# Substitutions at the interface of an antibody Fv with translation initiation factor IF2/IF5

The target was translation initiation factor IF2/IF5 from Thermoprotei, possibly a single domain of it: MSVIDDYGYLLERAYSKLQVRREAKPIDLPDLDIDYAANKTIVKNLQQISQRINRNPRIIARYFLKGSALSGAINPSGALEIYGKVSKKSLQDLYRRFIQTYVRCPTCGSIDTDMAKKGKIWIIKCLACGAESTVEAI

The starting Fv, numbered sequentially along each chain, was: VH: QVQLQQSGPELVKPGASVKMSCKASGYTLTNYAMGWVKQRTGQGLEWIGEIFSGQGKTYYNEKFKDKATLTADKSSNTAYMQLSSLTSEDSAVYFCARNLKGYGRALDYWGQGTTVTVSS VL: DIELTQSPASLSASVGETVTITCRASGNIYGRLAWYQQKQGKSPQLLVYKADNLADGVPSRFSGSGSGTQYSLKINSLQPEDFGSYYCQHRDSSFTFTFGGGTKLEIK

Computed backbone of the complex, before any changes:
Amino acid sequence: MSVIDDYGYLLERAYSKLQVRREAKPIDLPDLDIDYAANKTIVKNLQQISQRINRNPRIIARYFLKGSALSGAINPSGALEIYGKVSKKSLQDLYRRFIQTYVRCPTCGSIDTDMAKKGKIWIIKCLACGAESTVEAI
Amino acid sequence: QVQLQQSGPELVKPGASVKMSCKASGYTLTNYAMGWVKQRTGQGLEWIGEIFSGQGKTYYNEKFKDKATLTADKSSNTAYMQLSSLTSEDSAVYFCARNLKGYGRALDYWGQGTTVTVSS
Amino acid sequence: DIELTQSPASLSASVGETVTITCRASGNIYGRLAWYQQKQGKSPQLLVYKADNLADGVPSRFSGSGSGTQYSLKINSLQPEDFGSYYCQHRDSSFTFTFGGGTKLEIK
């Protein structure tokens, strides 16, 4: 039995289908700006993404580094430097999963959300519908 | 077609309370916030608070925390605001307004306003 | 809390002119600004959200711009129906809405 597959899952699935039928790429999300140099992968617009989705850039960077199984750092200009070559498709897939898991409201599908830490559990608060949900810390 | 229909004008005495309504049609009230905004004659807009009726949550501007009470009735798709201990400073037009779909930082549909006049 | 300062408080212009109204935030609001039009005796109507996105049904002669602490609403080629009051508005993550003081646009 899956409690997660009940009411909350059904609402999120229905809303996700509406989002897909209306637009494949939300207008409010910037695309990743990716460069390659010296066997590194650089996400140049990390700060832009951070500000747009209202998330700490270190949290975003941590997700990308864990997902790519590589080391990296945020450089002085605010870009994410990943110490290795990661394909654009892999980073785009990680970006979509990050948004879906840590940003998007599971109740209404909005990305207009905020996050608060509560120990090892993080709380996503939706400004559009007021719903709260929890996720495990990255 | 989204519409917000507010209750009619109120003439009340100082010290009384008034409860006004905002009936939503064309969408489900519980899926959005309903905000409330005050405007005194010839003055600007002042945010009172909002209710997320689907989540059972209310948020108030501190200035109005002891003045306004926001409620909602899901079965009638109607939001309410009660103002207590009325004074002449409470004479104003009061608007209800809904946030933009999927974006809680802008108000895209507004009611026509309820005028409250507090006089002796 | 963020404060919004609109300027000018009032403005006179003729039909066909282009006008610009400004909104200054007391801190960076990252483009999270809306503009509303309110005609005499009517409720406000949303014109712009996210600083530069036109709301549905708003004529293209309206445009919003700005970043950081400085934002503007521009109205090209004023029409008779454009006269009225204009308000900027911000909402932050603390669930607080703030409105600017308003700009009254009058026919010259």

Every structure and binding outcome described here was predicted by computation rather than measured.

## The heavy-chain loops

With the starting design as the first reference, H:Y103W lowered predicted affinity (H: and L: mark the binder's heavy and light chains; target residues carry no prefix). Both rings at this CDR-H3 position packed against D112, so the contacts did not explain why tryptophan fared worse.

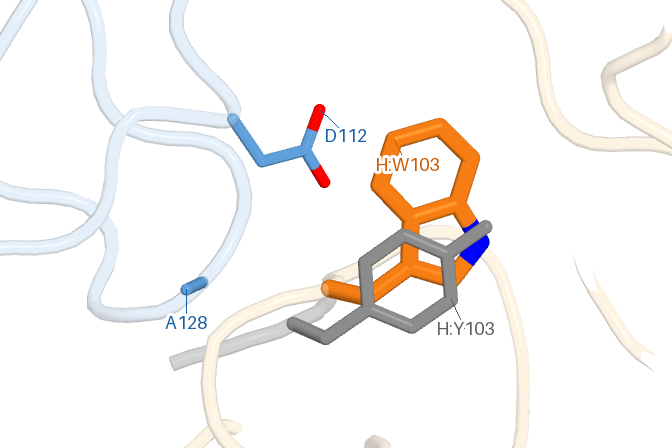
H:Y103W is shown with the old side chain in gray, the new one in orange, and target residues D112 and A128 in blue. These views use one predicted model apiece and draw its polar contacts as dashes; the text counts only contacts that most of the models share.

Following H:Q55L in CDR-H2, the Fv was predicted to bind more weakly. Glutamine had lain against G130 and A131, whereas leucine reached only A131. The pose shifted, and hydrogen bonds from H:K57 to the G130 backbone and from L:S93 to N54 disappeared, suggesting that glutamine suited this loop-to-strand junction better than a branched hydrocarbon.

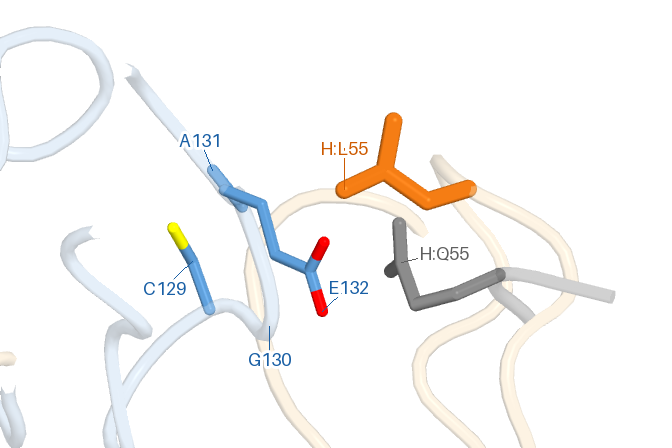
H:Q55L is shown beside target residues C129 to E132.

The computed result for H:Y32A + H:D108A was much weaker binding. In CDR-H1, position H:32 only grazed A128 before and after, while H:108 in CDR-H3 had no stable target contact. Yet the pose moved, H:F52 left L127, and H:N99 lost its hydrogen bond to the A128 backbone. One or both original side chains may have supported the binding loops.

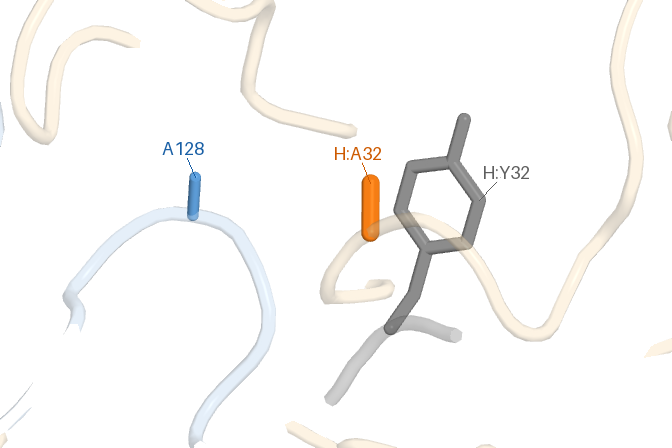
H:Y32A is shown near target residue A128.

With H:Q55R + H:R105P, predicted binding went down sharply. H:Q55 had rested on G130 and A131, while H:R105 in CDR-H3 had formed a salt bridge with D112 and packed against L127. The variant could not be placed reliably. Proline removes the charge and restricts the backbone, a plausible cause, although neither substitution was tested alone.

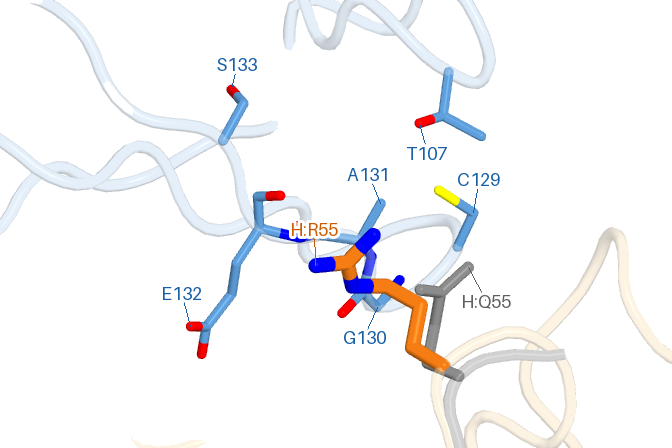
H:Q55R is overlaid on the reference pose, near T107 and C129 to S133.

## Around L127 and S110

Against the starting baseline, L:R91K raised predicted affinity and became the reference. Arginine at this CDR-L3 position had scarcely reached L127, whereas lysine packed against it. The pose shifted, and L:R32 gained packing and a hydrogen bond with N54. Lysine's slimmer end probably let it settle closer to the leucine while keeping the positive charge.

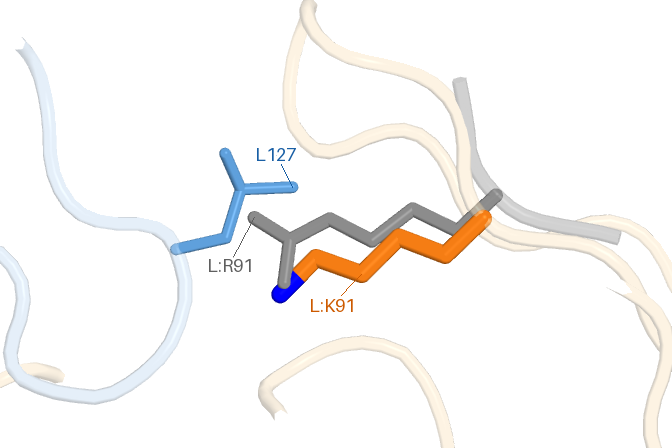
L:R91K is shown with target residue L127.

After H:G102M + L:D52S, modelled binding was stronger, and both substitutions were carried forward. Methionine in CDR-H3 kept glycine's backbone hydrogen bond to S110 and added packing against that residue. Position L:52 in CDR-L2 made no lasting contact in either form, and in the shifted pose L:R32 lost its hydrogen bond to N54. The added packing was the likelier source of the gain, but was not isolated.

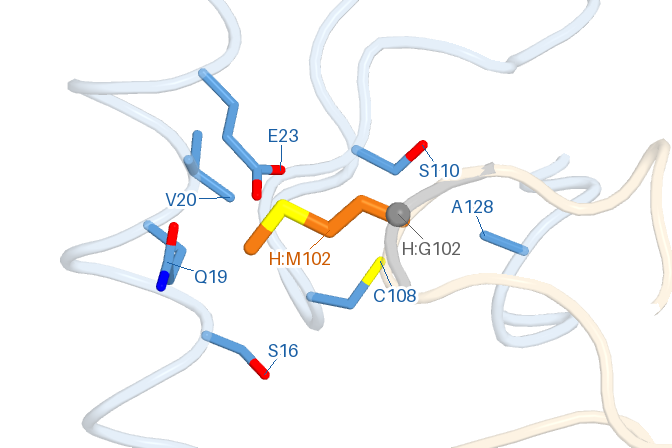
H:G102M is shown near V20, C108 and S110, with the old binder overlaid on the new pose.

For H:M102L + H:G104L, the computation gave far weaker binding. The two original residues had hydrogen-bonded through their backbones to S110 and D112, respectively, and no dependable pose emerged for the variant. Leucine at H:104 may have crowded the loop or disfavored a conformation open to glycine, though branching at H:102 could also have contributed.

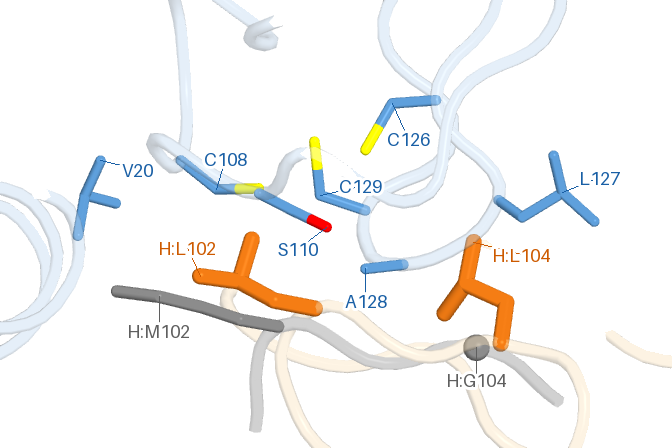
H:M102L + H:G104L is overlaid on the reference pose, near S110 and C126 to C129.

## The S16 to E23 helical region and the D112 loop

Predicted binding went up with H:A33G + H:K101A, and the pair joined the reference. Position H:33 in CDR-H1 only brushed A128 either way. In CDR-H3, H:K101 had packed against S16, whereas alanine lay against E23 and A24. Meanwhile, H:T28 gained packing on S16, and H:N31 formed hydrogen bonds to its side chain and backbone. Removing the long lysine may have let CDR-H1 reach the helix, perhaps helped by glycine's flexibility.

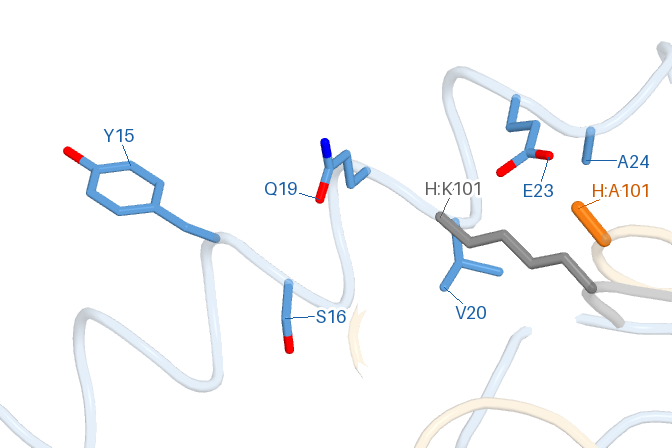
H:K101A is shown with target residues including S16, V20, E23 and A24.

Relative to this reference, H:R105H + L:F95L greatly lowered predicted affinity. Histidine hydrogen-bonded to D112 and packed against it, but lacked arginine's salt bridge and its contact with L127. In CDR-L3, phenylalanine had covered K125, C126 and L127, while leucine met only L127. A new salt bridge from L:R32 to D112 apparently could not offset these combined losses.

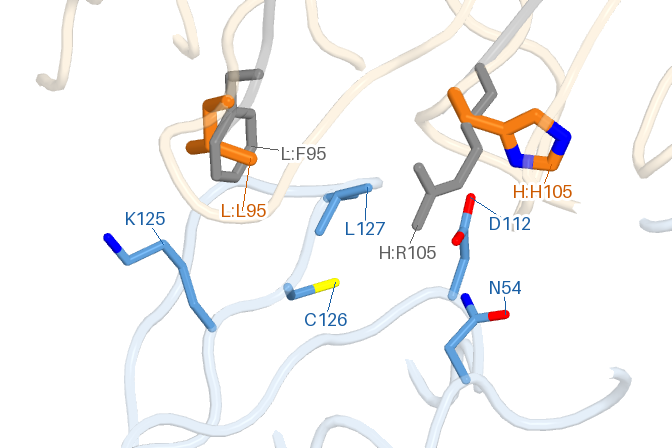
H:R105H + L:F95L is shown with N54, D112 and K125 to L127.

Following H:Y32R + H:R98T, the Fv was expected to bind much more weakly. By this step, H:Y32 packed against V20 and hydrogen-bonded to E23, which also formed a salt bridge with H:R98 of CDR-H3. The new arginine lay against A128 instead, and threonine made no stable contact. The pose shifted and H:T28 and H:N31 released S16, suggesting that the hold on the helix had broadly loosened.

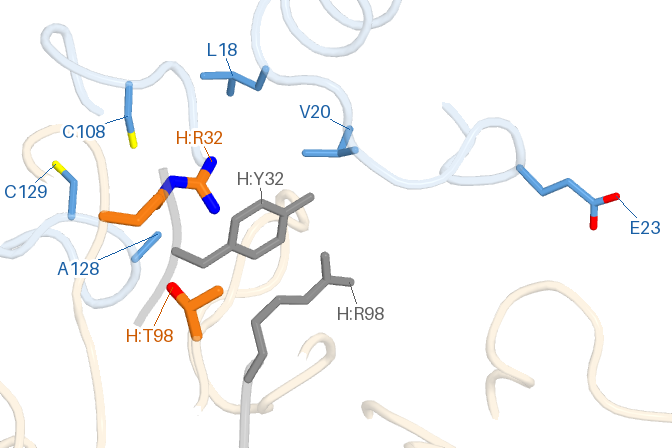
H:Y32R + H:R98T is shown near V20, E23 and A128.

The computed effect of H:R105V alone was far weaker binding. Valine hardly reached D112, keeping neither the salt bridge nor the packing on L127, and H:F52 also lost L127. L:R32 again paired with D112 without rescuing the design. This single substitution pointed to a need for arginine's combination of length and charge.

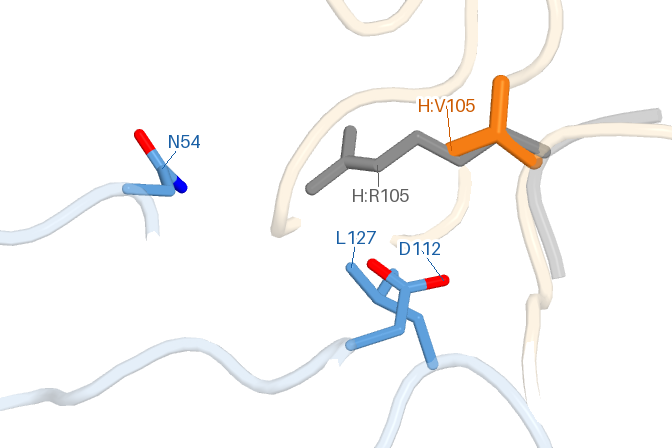
H:R105V is shown with N54, D112 and L127.

With H:G26Y + H:Y32F in CDR-H1, predicted binding stayed about level, and the reference was retained. Glycine had only skimmed Q19, whereas H:Y26 bonded to it through its own backbone. Phenylalanine preserved the packing on V20 but, lacking a hydroxyl, lost the hydrogen bond to E23. Either that bond mattered little or the new one compensated.

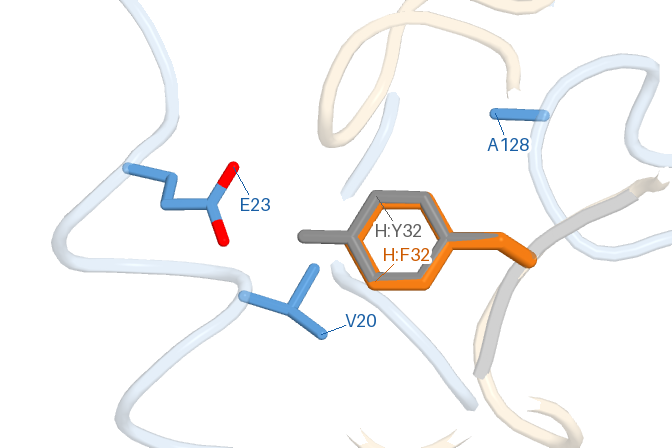
H:Y32F is shown with V20, E23 and A128.

## The heavy-chain loops and CDR-L3

Compared with the reference, H:N31S + H:M102G lowered modelled affinity. Serine lost asparagine's hydrogen bonds to S16 and its packing on V20, and merely grazed C129. Glycine retained the backbone bond to S110 but gave up methionine's packing, which by then spanned R21, A24, G109 and S110. H:T28 and H:Y32 also left the helix, a retreat that either truncation could have caused.

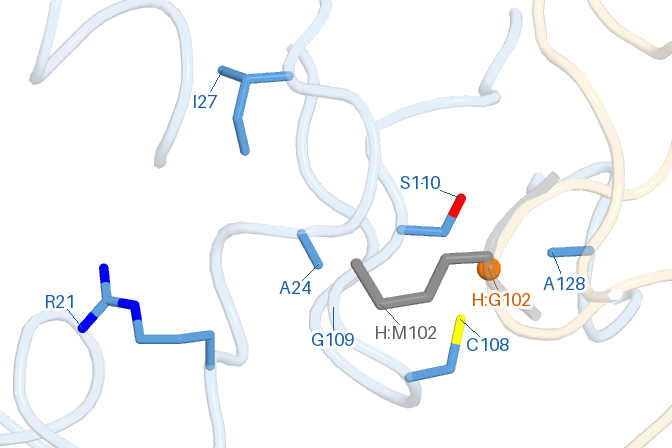
H:M102G is shown near R21, A24, G109 and S110.

After H:R105Y + L:F95I, the Fv was predicted to bind far more weakly. The original residues had both flanked L127, with arginine also pairing with D112. The variant's pose was too uncertain to assign contacts, but tyrosine's lack of charge and isoleucine's smaller surface were consistent with the earlier losses at these positions.

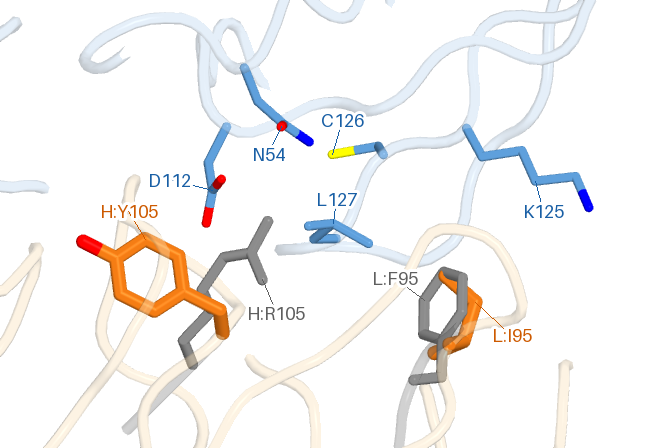
H:R105Y + L:F95I is overlaid on the reference pose, beside N54, D112 and K125 to L127.

Computation indicated weaker binding for H:M102V + L:S93H. Valine kept the contacts with A24 and S110 but no longer reached R21 or G109. Histidine in CDR-L3 still packed against D114 but lost serine's hydrogen bond to N54. Elsewhere, H:F52 lost L127 and H:A101 lost A24. The shorter reach of valine, the bulk of histidine, or both may have been responsible.

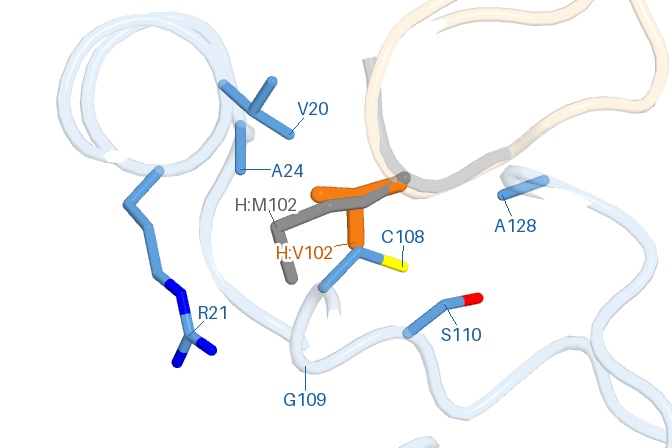
H:M102V is shown near R21, A24, G109 and S110.

## The interface as a whole

The best design carried L:R91K + H:G102M + L:D52S + H:A33G + H:K101A and, with a confidently modelled interface, was predicted to bind far better than the start: VH: QVQLQQSGPELVKPGASVKMSCKASGYTLTNYGMGWVKQRTGQGLEWIGEIFSGQGKTYYNEKFKDKATLTADKSSNTAYMQLSSLTSEDSAVYFCARNLAMYGRALDYWGQGTTVTVSS VL: DIELTQSPASLSASVGETVTITCRASGNIYGRLAWYQQKQGKSPQLLVYKASNLADGVPSRFSGSGSGTQYSLKINSLQPEDFGSYYCQHKDSSFTFTFGGGTKLEIK

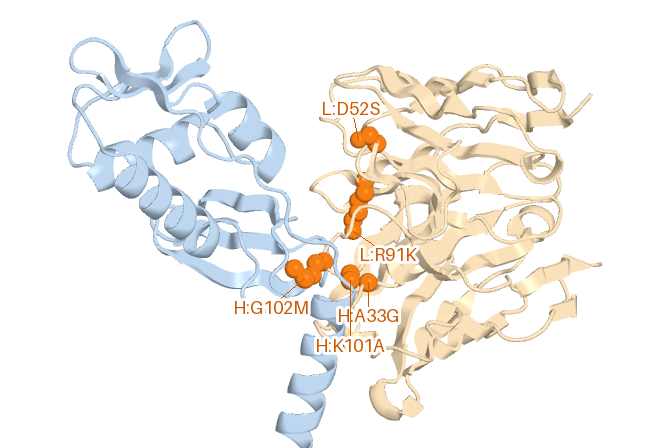
The final complex is shown with the target in pale blue, the binder in pale orange, and side chains differing from the start as orange spheres.

The predictions favored a binder that engaged D112 while surrounding L127. The clearest preferences were a long, positive arginine at H:105 and lysine over arginine at L:91, which in the final model also hydrogen-bonded to the L127 backbone. The aromatic rings of H:F52 and L:F95 completed the packing there. Nearby, glutamine was preferred to leucine at H:55, H:K57 paired with E132, and the small, polar L:S93 bonded to N54.

Toward the helix, where the evidence came from paired substitutions, the favored arrangement had a long, unbranched methionine at H:102, a small residue at H:101, a hydrogen-bonding asparagine at H:31, an aromatic ring at H:32 against V20, and arginine at H:98 opposite E23.

The predictions argued against replacing H:R105 or enlarging H:Y103 to tryptophan and, less directly, against adding bulk at H:G104 or shrinking H:M102 or L:F95. They also discouraged treating residues with little target contact as expendable, since truncating H:Y32 and H:D108 together was very costly even before CDR-H1 had engaged the helix.